Substitutions in a minibinder against a bacterial nucleotidyltransferase

The target was a bacterial nucleotidyltransferase: MTSAFERLLADLSEAGVDYILVGGLAVAFCGHVRATEDVDILVQVDDENLARLLEVLAGFGEGAASGLQADDFTLEEGAIRVVEEFPLDIFTQMSGYRYEDLESMTTTRRVNDHTIRHLNIEGLITLKEESLRDKDQMDVAALRRIQEEEE

The starting minibinder was: GEPWFRMKYVGIGRFEPEAIERFYAEAEAVGFERVPERDARPDRGELAVDLVSPDGVRITVSSPISNRERIEEIALRFIRENR

Computed backbone of the complex, before any changes:
């Protein structure tokens, strides 16, 4: 049985949505496994990508995202939080970085029969290294250790 | 100061008028003002929170004074209670 977040990410990939998985789930995919319940994605802001994204979101969960429109996806700090059985946070900008700034620091991972695109270790460190949050600093330290071991 | 940002909370329930008025009252109690969505200006150092219903009801509160933790709790509770 495929989890709800795995189905969502698969649907995004199958629809050709330009997204990058970030946050705690991406950290876990890079080898620092810890509990996380949120799905965090960074998306490209352009008309065709947003149309594809909105079509996928219309089928997500119980339809909470049905009220969203393309002009809700402004290029500013913050998030759209879709409140379903699990939180989905959608970002257009994080710590001053946009999709285009981070897309070269991504990799893919197969999860069951699906390919999921996520930030690699370098990208996650880039997003988190200036954060004042204790959790982010702990993530950076762990990711740097993993990166050093793979050299 | 804290970085300014905009959070948009999207839930599955309809926003009933009485629930909307309670949300406004709670937001005002922690320093936020009800505003039209386009009048919230994060680029002018305002913190803005939007609520969006599936049928397109949209409400916005903003404040030049950060009380981010309190307003986020209020917004998330509103969305969850109006499922």
């Amino acid at each position: 049985m495929t989890s709800a977040f795995e189905r969502l990410l698969a649907d995004l990939s199958e629809a050709g949505v330009d997204y990058i998985l970030v946050g705690g789930l991406a950290v876990a995919f890079c080898g620092h496994v810890r509990a996380t319940e949120d799905v965090d994605i960074l998306v490209q802001v352009d008309d065709e990508n947003l149309a594809r994204l909105l079509e996928v979101l219309a089928g997500f969960g119980e339809g909470a995202a049905s009220g969203l429109q393309a002009d809700d996806f402004t290029l500013e700090e913050g998030a759209i939080r879709v409140v379903e059985e699990f939180p989905l946070d959608i970002f257009t900008q994080m710590s001053g970085y946009r999709y285009e700034d981070l897309e070269s620091m991504t990799t893919t991972r197969r999860v069951n029969d699906h390919t999921i695109r996520h930030l690699n270790i370098e990208g996650l460190i880039t997003l988190k290294e200036e954060s004042l949050r204790d959790k982010d600093q702990m993530d950076v330290a762990a990711l740097r250790r993993i990166q050093e071991e793979e050299e | 100061g804290e970085p300014w940002f905009r959070m948009k909370y999207v839930g599955i329930g309809r926003f009933e008028p009485e629930a909307i008025e309670r949300f406004y009252a709670e937001a005002e109690a922690v320093g936020f003002e009800r505003v039209p969505e386009r009048d919230a200006r994060p680029d002018r150092g305002e913190l803005a929170v939007d609520l969006v219903s599936p049928d397109g009801v949209r409400i916005t509160v903003s404040s030049p004074i950060s009380n981010r933790e309190r307003i986020e709790e209020i917004a998330l509770r509103f969305i969850r209670e109006n499922r």

All structures and changes in binding described here were predicted computationally, and none was measured.

The first variant, R6A+P54T+I79E+R83Y, gave a large predicted loss against the starting design. In the binder, R6 had lain against target E76, I79 had covered target V83, and R83 had formed a salt bridge with target E62, while loop residue P54 only grazed the surface. The variant could not be placed reliably, so the cost of each substitution was unclear.

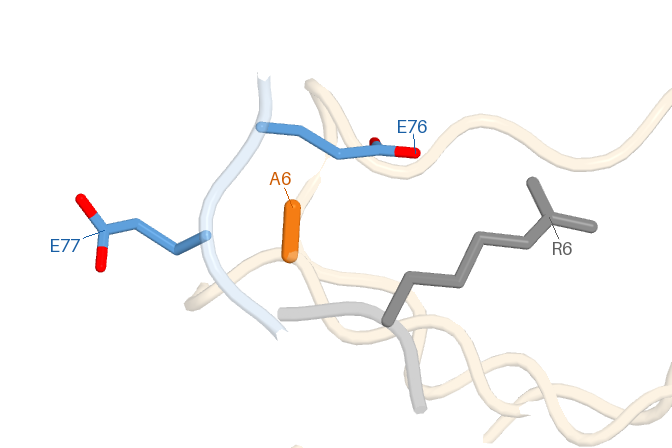
R6A overlaid on the earlier pose, with the old side chain in gray, the new one in orange and target E76 and E77 in blue. Here and below, any dashes link polar atoms that lie close in one sampled model; some don't hold up in repeat predictions, and the text doesn't count them.

I79E+R83A also sharply decreased predicted affinity. Neither new residue held a target contact, and the binder shifted. A carboxylate on the second helix was probably a poor partner for hydrophobic target V83, although losing the salt bridge to target E62 may have contributed.

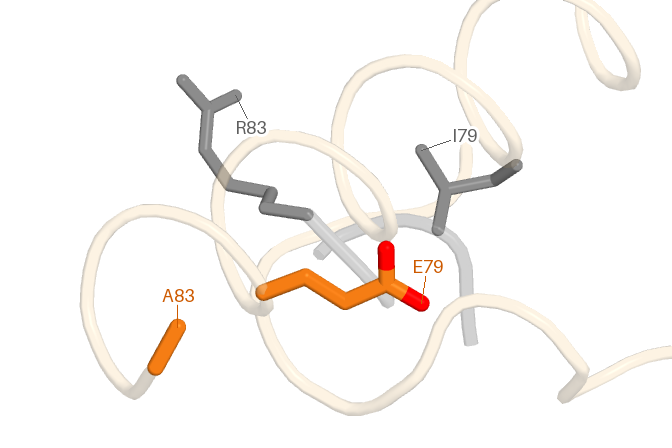
I79E+R83A, with the old binder overlaid on the new pose.

M7A+Y9F+P42Q+R58V was predicted to destabilize the complex severely. The binder's first strand slid along the target, so that F9 met target G78 and A79, formerly the partners of M7. In the third strand, valine could not reproduce the salt bridge from R58 to target D72 or its hydrogen bond to the backbone of target G67.

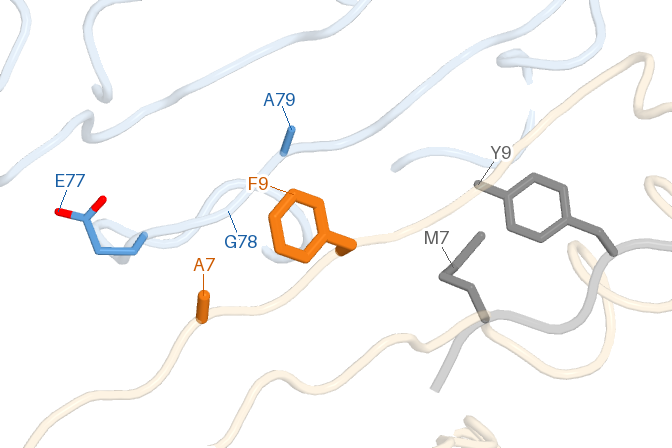
M7A+Y9F near target E77, G78 and A79, with the old binder overlaid on the new pose.

Y9M+P42L+R58P+R83Y was far inferior by the score and had no dependable pose. It removed the binder's aromatic ring beside target R81 and the arginines paired with target D72 and E62. Proline, which lacks a backbone amide hydrogen, may also have disrupted the third strand.

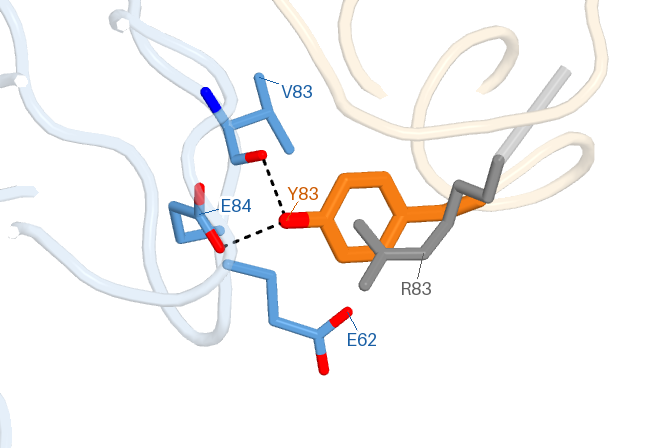
R83Y near target E62, V83 and E84.

A large predicted loss followed V10S+G11L. Binder V10 had rested against target L68 while its backbone paired with target R81 and V83. Serine offered less hydrophobic surface, and leucine may have crowded the space around binder position 11, but the variant's placement was too uncertain to confirm either idea.

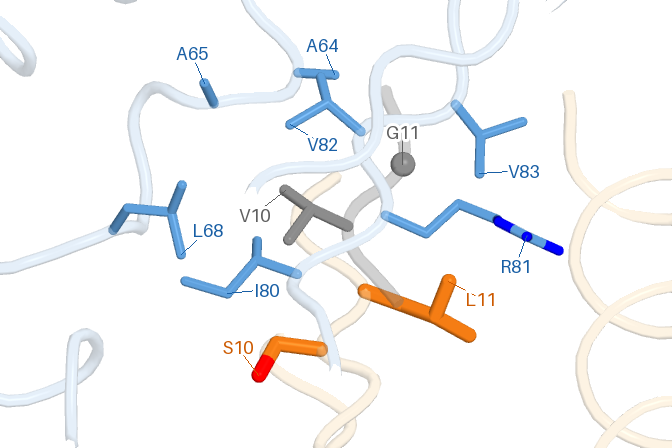
V10S+G11L overlaid on the earlier pose, near target A64, L68, R81 and V83.

F5Y+Y9L+V10I was predicted to diminish binding greatly. Binder I10 kept the backbone pairing and reached target A64, and L9 still touched target R81. However, binder position 5 lost target E77, and M7 lost target A79. These modest differences did not fully explain so large an effect.

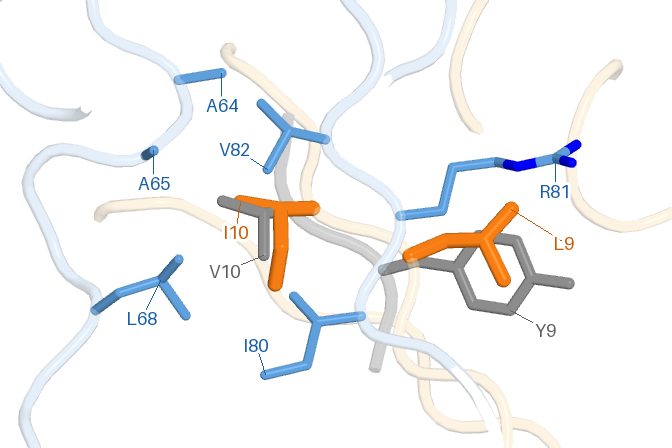
Y9L+V10I near target A64, L68, R81 and V82.

With K8E+Y9F, predicted affinity decreased steeply. Binder E8 preserved the backbone hydrogen bonds to target A79 and R81, but the salt bridge to target D72 disappeared, along with some neighboring packing. Since F9 still lay against target R81, placing a negative charge near the aspartate was the likelier cause.

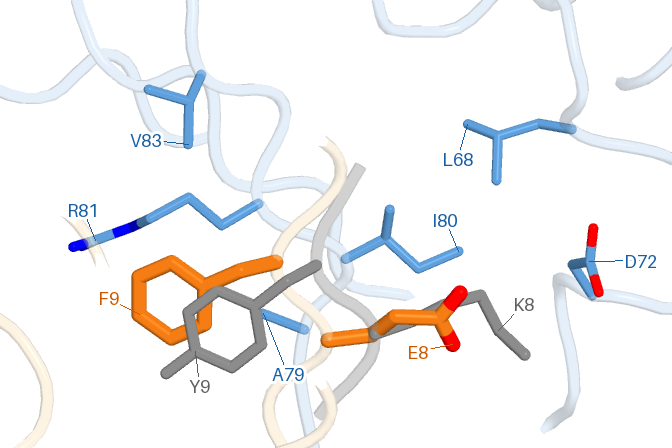
K8E+Y9F near target D72, A79, I80 and R81.

M7V+Y9K+E37I+R80T produced a large predicted loss, with no reliable binding geometry. It removed the negative charge of binder E37 near target D72, but also shortened the side chain beside target G78 and A79 and put lysine where tyrosine had met target R81. Repulsion from that arginine may have outweighed any relief.

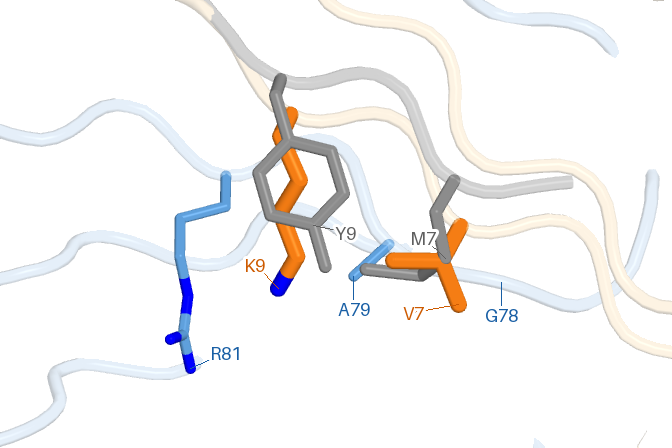
M7V+Y9K near target G78, A79 and R81.

With I12R+G56Q, predicted affinity increased. Binder I12 had leaned on target E62 and A64, whereas R12 formed hydrogen bonds to the backbone of target E62 and G63. In the third strand, Q56 bonded to target S66 and the backbone of G63, where glycine had made no lasting contact. This target loop apparently suited long polar side chains. Binder R6 also gained a salt bridge to target E76, and the variant became the current lead.

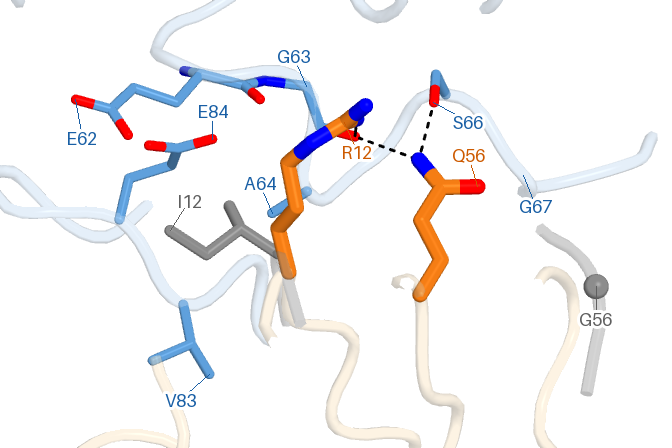
I12R+G56Q near target E62, G63, A64 and S66.

R6Y+K8A+R12H+E72R was far inferior to the current lead by the score, and its pose was unresolved. It removed the binder's salt bridges from R6 to target E76, K8 to target D72 and E72 to target R81, and replaced the arginine that held the loop. Reduced charge complementarity was a plausible explanation.

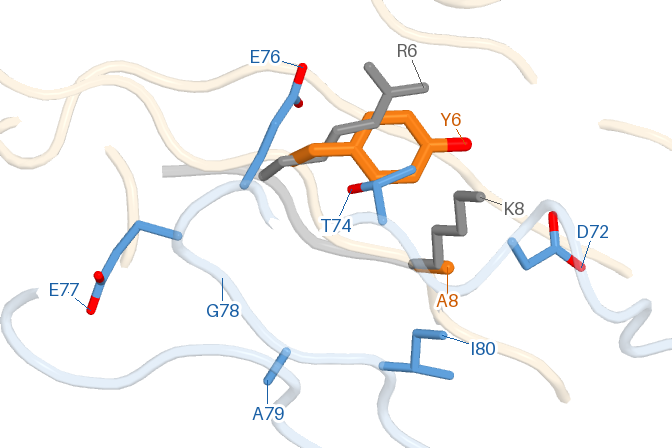
R6Y+K8A near target D72, E76 and I80.

R12P+L51V+R70E was predicted to diminish binding. Binder P12 only brushed the loop to which arginine had donated hydrogen bonds, and Q56 lost its bond to target S66. Binder positions 51 and 70 had no persistent target contact before or after, which pointed toward proline without isolating it.

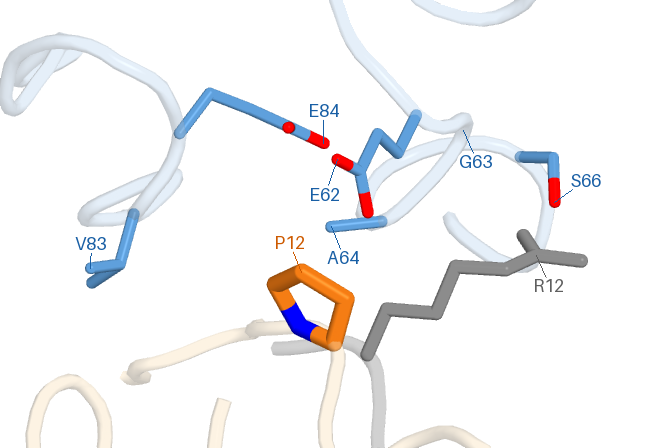
R12P near target E62, G63, A64 and S66.

F5Y+G45P+S62V was predicted to stabilize the complex. In the current lead, F5 had only grazed target E77, but Y5 settled against both E77 and G78, and binder R12 added packing with target G63. Binder P45 and V62 made no regular target contact, so any contribution from them was presumably indirect. F5Y had earlier accompanied a loss, suggesting that its partners or background mattered. All three substitutions were carried forward.

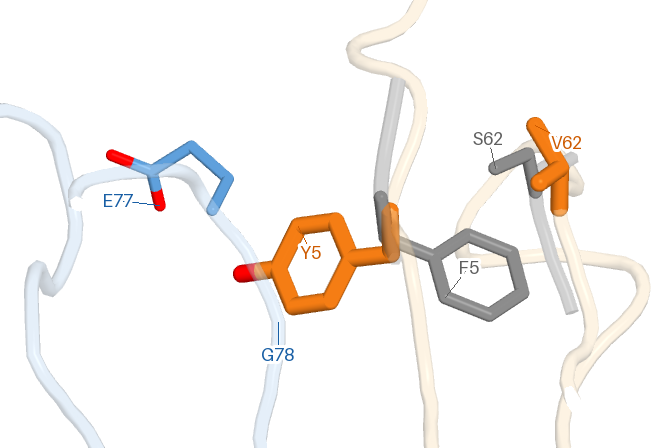
F5Y+S62V, with target E77 and G78.

V57W+T60H+E69D+E72S brought a predicted gain. The large ring of binder W57 reached target V83, which valine had not engaged, while D69 on the second helix formed a salt bridge with target R133. These additions seemingly outweighed the loss of the bridge from binder E72 to target R81 and of the contact between binder L76 and target V83. Binder H60 stayed out of the interface. This variant became the current lead.

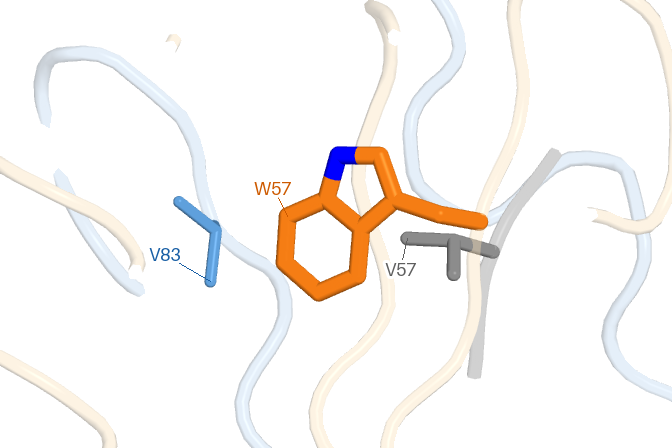
V57W beside target V83.

R6K+K8R+Y9V strongly decreased predicted affinity. The salt bridges to target E76 and D72 survived, and binder V9 still touched target R81. Yet R8 lacked the lysine's packing against target I80 and its hydrogen bond to the backbone of D72, and binder V10 lost target L68. Side-chain shape thus appeared to matter along this strand, as well as charge.

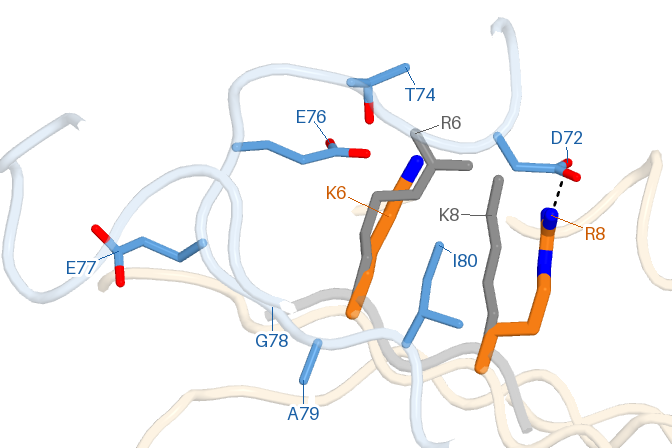
R6K+K8R near target D72, E76 and I80.

R6F+D69E was predicted to destabilize the complex markedly. Binder F6 kept the backbone pairing and still lay against target E76, but could not form a salt bridge with it. Binder E69, one methylene longer than aspartate, scarcely met target R133. Either missing ion pair could have contributed.

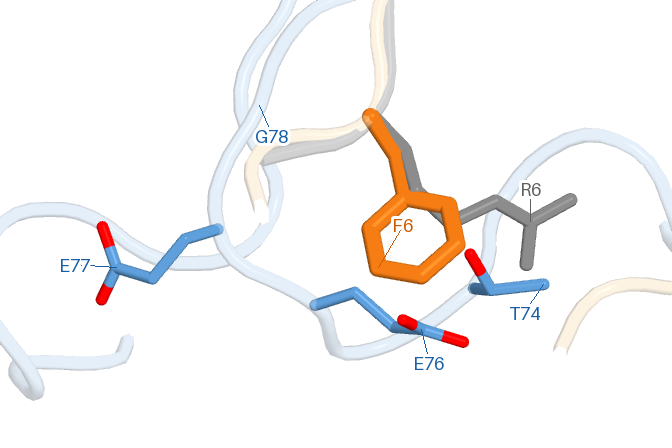
R6F near target T74, E76, E77 and G78.

K8Y+Y9Q led to a large predicted loss, and no trustworthy pose emerged. Tyrosine could not supply the positive charge that binder K8 had presented to target D72, and glutamine lacked the ring that Y9 had laid against target R81. Both changes may have loosened the middle of the strand.

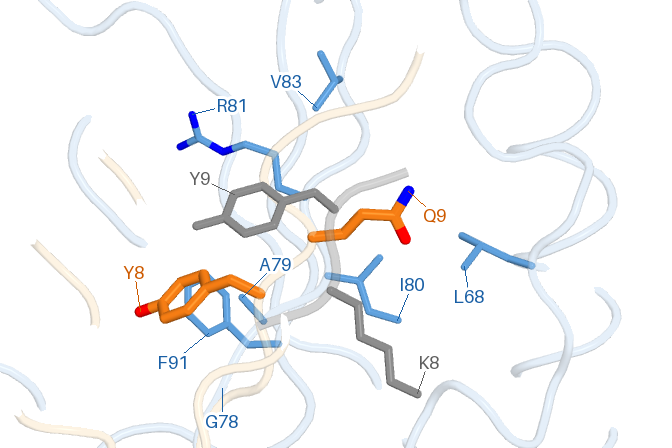
K8Y+Y9Q overlaid on the earlier pose, near target A79, I80 and R81.

Y5W+Q56H left predicted affinity essentially unchanged. Binder W5 covered target E77 and G78 as tyrosine had, and H56 reproduced the hydrogen bonds of glutamine to target G63 and S66. Both sites seemed to tolerate related chemistry, and the current lead was retained.

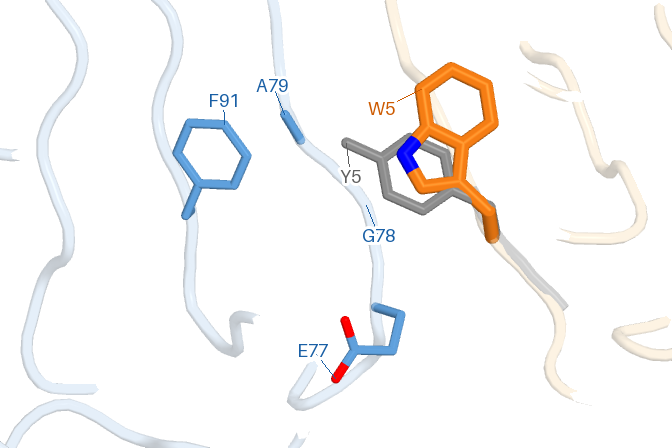
Y5W near target E77, G78, A79 and F91.

The best design overall carried F5Y+I12R+G45P+G56Q+V57W+T60H+S62V+E69D+E72S. It was far superior to the start by the score, and its interface was predicted with confidence.

Its sequence was: GEPWYRMKYVGRGRFEPEAIERFYAEAEAVGFERVPERDARPDRPELAVDLVSPDQWRIHVVSPISNRDRISEIALRFIRENR

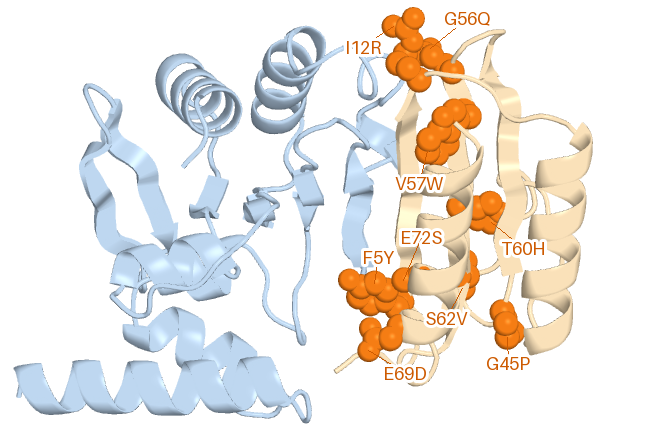
The final complex, with the target in pale blue, the binder in pale orange and side chains that differ from the start as orange spheres.

The predictions favored a binder whose first strand paired, through the backbone at positions 6, 8 and 10, with target E77, A79, R81 and V83. The preferred side chains on this strand were an aromatic ring at 5, arginine at 6 for target E76, lysine at 8 for target D72 and I80, tyrosine at 9 for target R81, and valine at 10 for target L68 and V82. Around it, they favored hydrogen-bonding side chains at binder positions 12 and 56 for the target loop from E62 to S66, hydrophobic ones at 57 and 79 for target V83, arginine at 58 for target D72, and aspartate at 69 for target R133.

The predictions disfavored removing the binder's positive charges at 6, 8 or 58, introducing proline at 12 or 58, and placing polar or charged residues at 10 or 79. Every variant that replaced M7, K8 or Y9 suffered a large predicted loss, even when the replacement was conservative. Because substitutions always came in groups, these preferences remained inferences about each position.